# Designing a minibinder against a nuclear transport factor 2 family protein

The site on this target, a nuclear transport factor 2 family protein from Sphingobacteriales, posed a problem of mixed chemistry. Methionines, prolines and aromatic rings lay among charged side chains and loops with exposed backbone. Covering nonpolar surface generally favors association, whereas taking water away from a polar group is costly unless a new partner replaces it. A binder had to meet both demands across one surface.

Target sequence: MKINNLIIITMAAALSACIKTDNRGAANTAAAKSMFEAFNRHDWKAMANHYADTASFLDPSFGPQYVKKTRAETAEKYTAMQQMFADIKDDIDAIHASGDVVVVEFTSSGTPQGGQKWHLPICSVLTFNKDGKIIKDATYYDNE

Starting binder, 64 residues: MTKIEKITEQAKEELNEEDLKEFLKAKKEIKDPLKLAIFLLSLANKAGLPPMRIAVKAMRILFN

This is the structural model for those sequences.
């Protein structure tokens, strides 16, 4: 009788801990979706505000290493990208969250002036701080 | 090398001889590296070159 009650209490505590950690995943997922909505409106200030004041980026368009960029620098990059591809759009295909990390699989598309619309599968691994801001953004795609 | 010089090297690697002549002519008047990269992309797109490869290499020059 006493051993069975202890086992039940222990299992309930473990379930409560799992539920508590899931709250951050849901909040971070909602923030990532909101950032993609801002991206698709071409509201680069609103999109950049999803990042901490300075965040760490890995992206082929920055080179092979992590670089630190401010919100203003992030907005400037996407302003320039919009001039290359006025219809730039990122469509979420799947989104996965675990703790402070959100993985977004999406299809980016754009049409260069005088060219044809391209479609590019991308994976972004977003790390959030406790304030719900992105502090690390590792983005992977084939740019051949 | 300057950003304009690096974009010019990219143009030499990517463009055929006719389009490179057009690029070099426009370069004389385009002093902003971003505008020059956009012009490079427009020539490459007309030539049927892969737009993301060209754009990503140019963005790397401009922002890193």
């Amino acid at each position: 009788m006493k051993i069975n009650n202890l086992i039940i209490i222990t299992m309930a505590a473990a379930l409560s801990a799992c539920i508590k950690t899931d709250n951050r995943g849901a909040a971070n997922t909602a923030a990532a979706k909101s950032m993609f909505e801002a991206f698709n409106r071409h509201d680069w200030k609103a999109m950049a505000n999803h990042y901490a004041d300075t965040a760490s980026f890995l992206d082929p368009s920055f080179g092979p290493q992590y670089v630190k960029k401010t919100r203003a620098e992030t907005a400037e990059k996407y302003t320039a990208m919009q001039q290359m591809f006025a219809d730039i759009k990122d469509d979420i295909d799947a989104i996965h969250a675990s703790g402070d990390v959100v993985v977004v699989e999406f299809t980016s598309s754009g049409t260069p002036q005088g060219g044809q619309k391209w479609h590019l599968p991308i994976c972004s691994v977003l790390t959030f701080n406790k304030d719900g801001k992105i502090i690390k953004d590792a983005t992977y795609y084939d740019n051949e | 090398m300057t950003k304009i010089e690096k974009i010019t090297e990219q143009a030499k690697e990517e463009l055929n001889e006719e389009d490179l002549k057009e690029f070099l002519k426009a370069k004389k008047e385009i002093k902003d590296p971003l505008k020059l990269a956009i012009f490079l992309l427009s020539l490459a797109n007309k030539a049927g070159l892969p737009p993301m490869r060209i754009a990503v290499k140019a963005m790397r020059i401009l922002f890193n």

The binder faced the site with its third and fourth helices. Each round altered the best design so far, called the parent sequence. All structures and effects on binding were computed, and none was measured.

## Round 1: M59F

Binder Met59, in helix 4, lay against target Lys77, Met81 and Met84. With phenylalanine in its place, the design came out far behind in the prediction, and methionine stayed. The variant could not be placed reliably on the target, so its contacts were unknown. A rigid ring may have fitted poorly where a flexible chain could adapt.

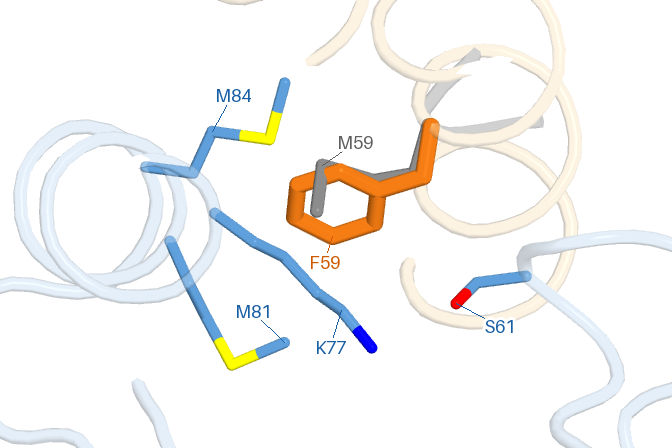
M59F, with the old side chain in gray, the new one in orange and target Ser61, Lys77, Met81 and Met84 in blue. Here and below, any dashes link polar atoms that lie close in one sampled model; a bond that most other predictions lack is treated as absent in the text.

## Round 2: T8V

Valine replaced binder Thr8, a helix 1 residue with no consistent contact with the target. The change was predicted to be tolerated, without benefit, and was not kept. Valine made no lasting contact either, which probably explained why trading a hydroxyl for a methyl group mattered so little.

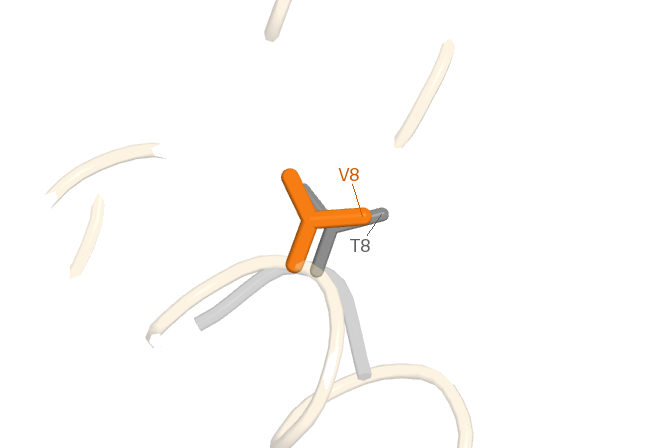
T8V, with no target residue near enough to be drawn.

## Round 3: V56H

Binder Val56, which sat in helix 4 among target Pro60, Ser61, Tyr141 and Asn143, became histidine. The variant was predicted to bind more weakly and was set aside. No trustworthy arrangement of the complex emerged, although the larger, more polar ring plausibly suited this space less well than valine.

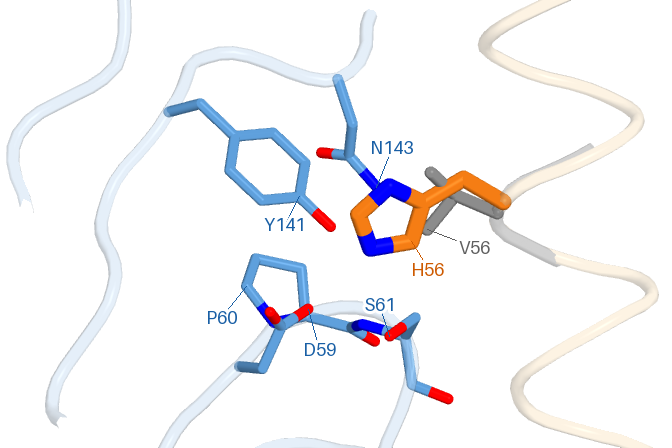
V56H, laid onto the earlier design's pose, with target Asp59, Pro60, Ser61, Tyr141 and Asn143.

## Round 4: I38T

In helix 3, binder Ile38 rested on target Gln83 and was changed to threonine. This design came out ahead in the prediction and became the parent sequence.

Thr38 only grazed target Gln83 and Met84. Meanwhile, binder Leu34 gained a contact with target Gln83, and binder Met52 lost one with target Phe85. A smaller, polar side chain may have been a better neighbor for the glutamine amide, but the contacts gave no firm explanation.

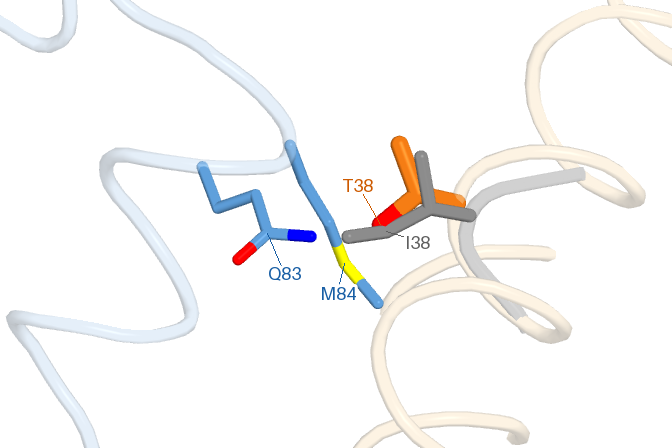
I38T beside target Gln83 and Met84.

## Round 5: V56T

Threonine was next tried in place of binder Val56, which now touched target Pro60, Tyr141 and Asn143. The result was expected to be a weaker binder, so valine remained.

Thr56 met target Pro60 and Ser61 but lost Tyr141 and Asn143, and binder Arg53 parted from target Glu144. Threonine has nearly the shape of valine, so this round, together with the histidine result, suggested a preference for nonpolar surface here.

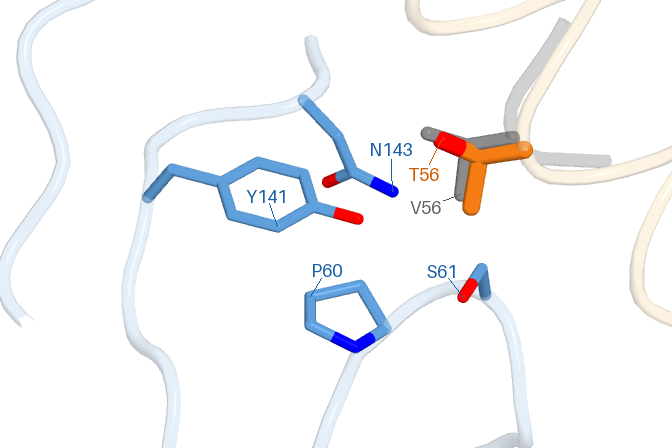
V56T among target Pro60, Ser61, Tyr141 and Asn143.

## Round 6: L34M and R60K

Binder Leu34, lying on target Ala80 and Gln83, became methionine, and binder Arg60 became lysine. The arginine had formed hydrogen bonds to the backbone of target Pro60 and Ser61 and had touched Ser61 and Gly63. Together, the changes were predicted to destabilize the complex severely, and both were dropped.

There was no dependable structure to inspect. Lysine may have failed to reproduce arginine's hydrogen bonding with the target loop, but neither change was tested alone.

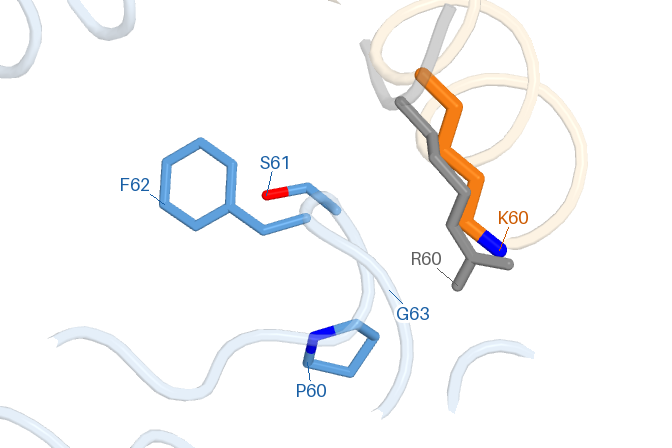
R60K beside target Pro60, Ser61, Phe62 and Gly63.

## Round 7: S42Y and M52I

Tyrosine replaced binder Ser42, which only brushed target Gln113, while isoleucine replaced binder Met52, which contacted target Trp118, Leu120 and Asn143. The variant was predicted to bind much more tightly, and both changes entered the parent sequence.

Tyr42 lay along target Gln113 and Gly114, and binder Lys46 gained a hydrogen bond from backbone to backbone with that glycine. Ile52 kept the partners of methionine. The ring may have covered the loop more fully, and isoleucine may have offered similar packing with less flexibility to lose, but their contributions could not be separated.

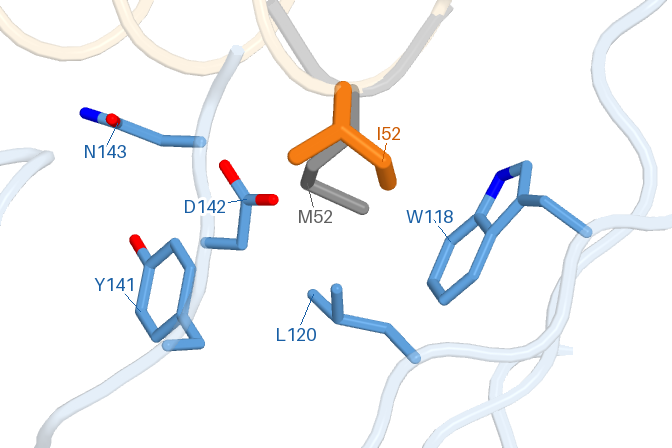
M52I with target Trp118, Leu120, Tyr141, Asp142 and Asn143.

## Round 8: K46L

Binder Lys46, whose backbone bonded to target Gly114, was changed to leucine. This was predicted to be highly damaging, and lysine was retained.

Leu46 made only a glancing contact with target Pro64. Binder Tyr42 lost target Gly114, binder Arg53 lost target Glu144, and binder Thr38 lost a hydrogen bond it had by then formed with target Gln83. Such scattered losses suggested that the binder had shifted, though they did not reveal why.

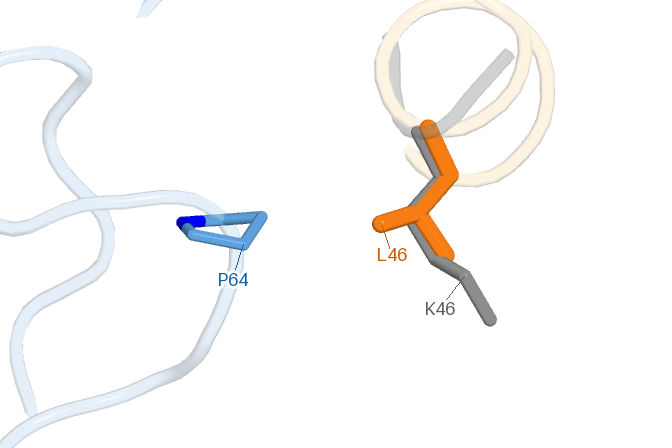
K46L near target Pro64, with the old binder laid onto the new pose.

## Round 9: R53S

Binder Arg53, a helix 4 neighbor of target Glu144, was shortened to serine. The design came out about level in the prediction, leaving the parent sequence unchanged. Serine still touched the glutamate, so the positive charge apparently contributed little.

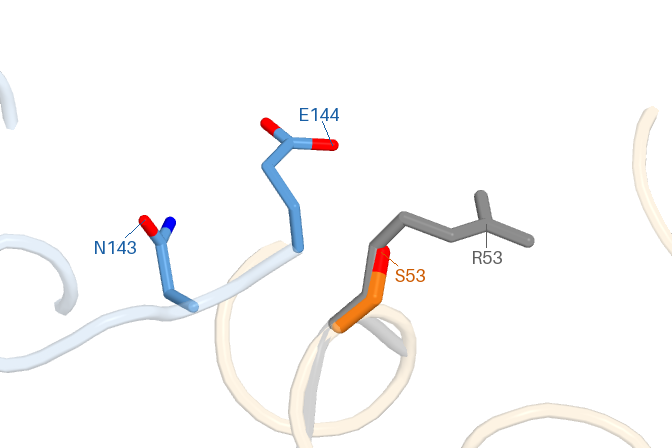
R53S beside target Asn143 and Glu144.

## Round 10: L41A

Alanine replaced binder Leu41, which reached from helix 3 to target Met84 and Phe85. The change was predicted to be tolerated but offered no gain, and leucine stayed. Ala41 had no persistent target contact. Leucine's hydrophobic packing thus seemed dispensable in this setting, for reasons the contacts did not show.

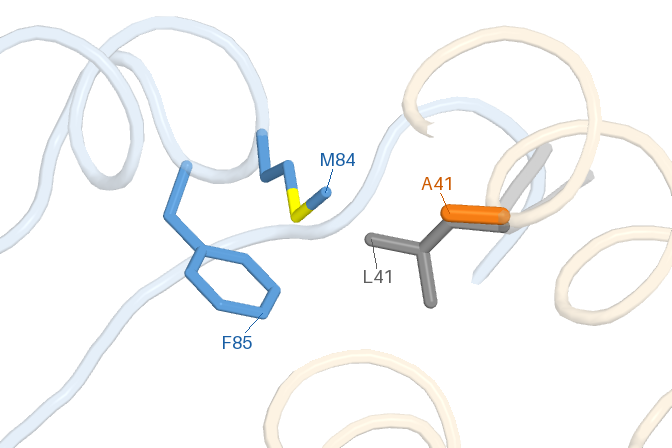
L41A facing target Met84 and Phe85.

## Round 11: M59D

Binder Met59, now against target Ser61, Lys77 and Met84, became aspartate. The variant was expected to be a far weaker binder and was discarded.

Asp59 kept target Ser61 and formed a salt bridge with target Lys77, but lost Met84. Binder Arg60 lost its backbone bond to target Ser61 and its contact with Gly63, and the bond from binder Thr38 to target Gln83 disappeared. The ion pair probably could not repay the lost packing and the cost of dehydrating a carboxylate. Given the phenylalanine result, this position appeared to need flexibility as well as nonpolar character.

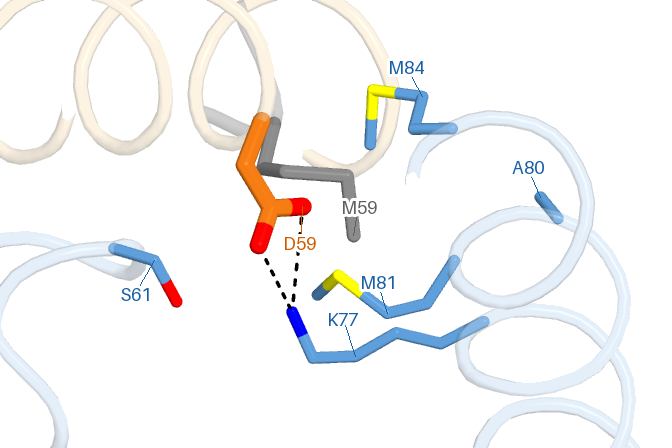
M59D with target Ser61, Lys77, Ala80, Met81 and Met84.

## Round 12: N45A

Binder Asn45, in helix 3, rested against target Pro112 and was trimmed to alanine. The change was predicted to be advantageous and was carried forward.

Ala45 still touched the proline, which binder Leu41 and Pro51 now reached as well, and binder Thr38 settled against target Gln83. A small, helix-favoring residue probably let the surfaces approach more closely. The backbone bond between binder Lys46 and target Gly114 vanished, so its loss alone was unlikely to explain round 8.

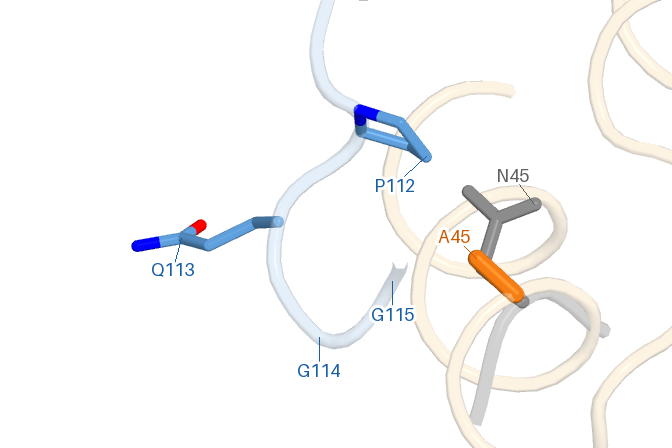
N45A beside target Pro112, Gln113, Gly114 and Gly115.

## Round 13: A45Y

The new binder Ala45, touching target Pro112, was enlarged to tyrosine. This design was predicted to bind far more weakly, and alanine was kept.

Tyr45 contacted target Pro112, Gly114 and Gly115 and formed a hydrogen bond to the backbone of Gln116. However, binder Thr38 lost its hold on target Gln83, and binder Leu41 left the proline. The ring seemed to gain local contacts by wedging the rest of helix 3 away.

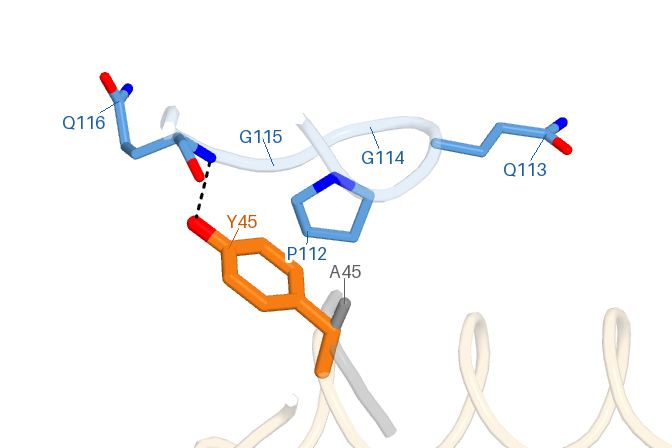
A45Y with target Pro112, Gln113, Gly114, Gly115 and Gln116.

## Round 14: T38I and Y42F

Binder Thr38, which touched and hydrogen-bonded to target Gln83, reverted to isoleucine, and binder Tyr42, on target Gln113 and Gly114, became phenylalanine. Predicted binding was about the same, and the parent sequence stood.

Ile38 touched the same glutamine without the hydrogen bond, and Phe42 kept both loop contacts, suggesting that the ring supplied them. Binder Met59 gained target Met81, while binder Leu34 lost target Gln83. The two changes could each have been neutral, or could have offset one another.

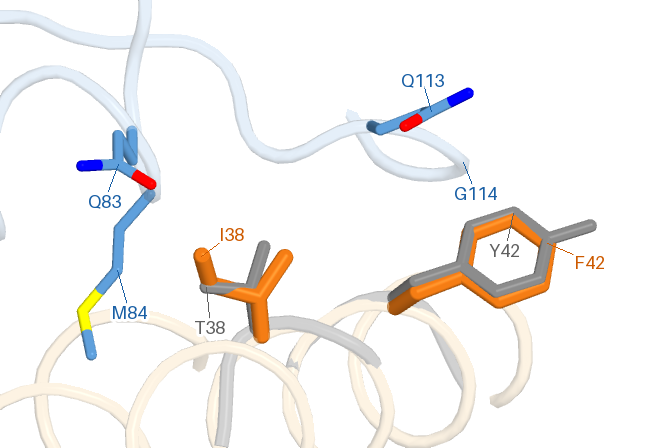
Y42F and T38I with target Gln83, Met84, Gln113 and Gly114.

## Round 15: T38I and A45N

Binder Thr38, bonded to target Gln83, and binder Ala45, against target Pro112, returned to their original isoleucine and asparagine. The pair came out far behind in the prediction and was not adopted.

Both residues touched their former partners, and binder Lys46 regained its backbone bond to target Gly114. Yet the hydrogen bond at position 38 was gone, and binder Leu34, Leu41 and Met59 lost target Gln83, Pro112 and Ala80, respectively. In line with rounds 4 and 12, extra bulk at these two positions may have kept helix 3 from seating closely.

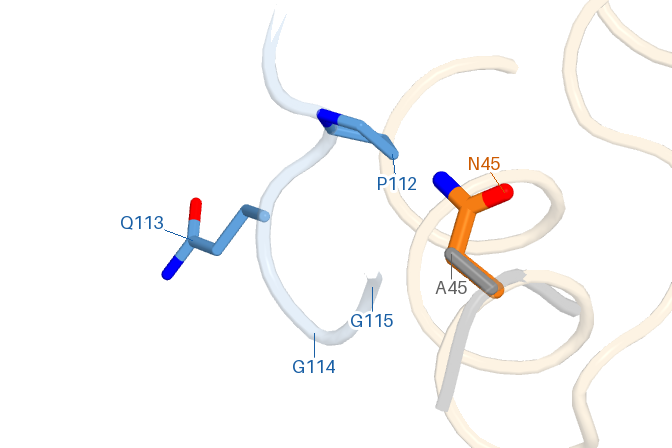
A45N beside target Pro112, Gln113, Gly114 and Gly115.

## Round 16: T38L and P51F

Leucine replaced binder Thr38, the partner of target Gln83, and phenylalanine replaced binder Pro51, which lay against target Pro112 and Trp118. The combination was predicted to destabilize the complex greatly and was rejected.

Leu38 touched target Met84 instead, and Phe51 added target Phe85 to the proline's contacts. Binder Met59 and Phe63 also gained contacts, but binder Leu41 lost target Met84 and Phe85, and binder Leu34 lost target Gln83. Crowding was a plausible cause, although it could not be assigned to either change.

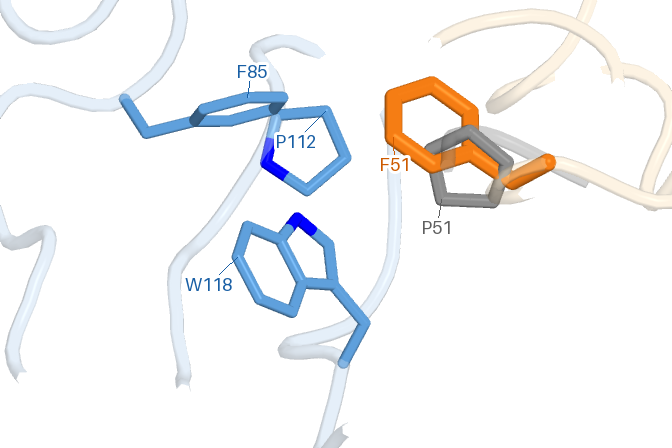
P51F among target Phe85, Pro112 and Trp118.

## The resulting design

The best design was the one from round 12, carrying I38T, S42Y, N45A and M52I. It was predicted to bind much more tightly than the starting binder, and its interface was modelled with confidence.

Final sequence: MTKIEKITEQAKEELNEEDLKEFLKAKKEIKDPLKLATFLLYLAAKAGLPPIRIAVKAMRILFN

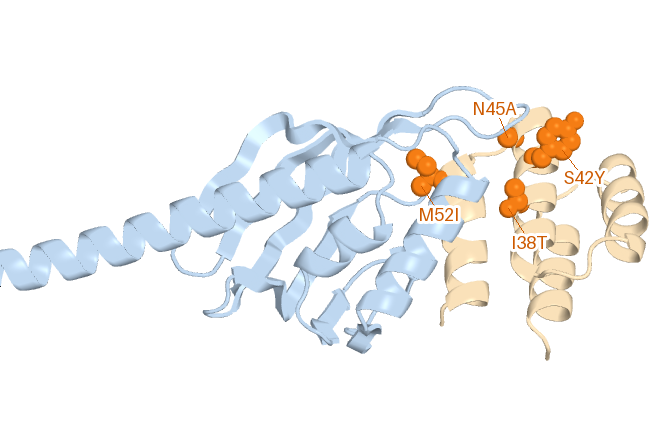
The whole final complex, with the target in pale blue, the binder in pale orange and the side chains that differ from the start as orange spheres.

## What this target wanted from a binder

On binder helix 3, the predictions favored small side chains at two positions: alanine at 45, against target Pro112, and, less consistently, threonine at 38, beside target Gln83. They also favored an aromatic ring at 42, over target Gln113 and Gly114, introduced together with isoleucine at 52 in helix 4, against target Trp118 and Leu120.

Elsewhere on helix 4, the preferred residues were a compact, nonpolar valine at 56, near target Pro60 and Tyr141, and a flexible methionine at 59, across target Lys77 and Met84. Binder Lys46 was best retained, as were Leu34, Pro51 and Arg60, though those three were changed only in pairs. Binder positions 8, 41 and 53 accepted the substitutions tried.

The predictions argued against polar residues at 56, a rigid ring or a negative charge at 59, leucine at 46 and bulk at 45. A new salt bridge or hydrogen bond brought no predicted advantage when the surrounding interface lost its fit.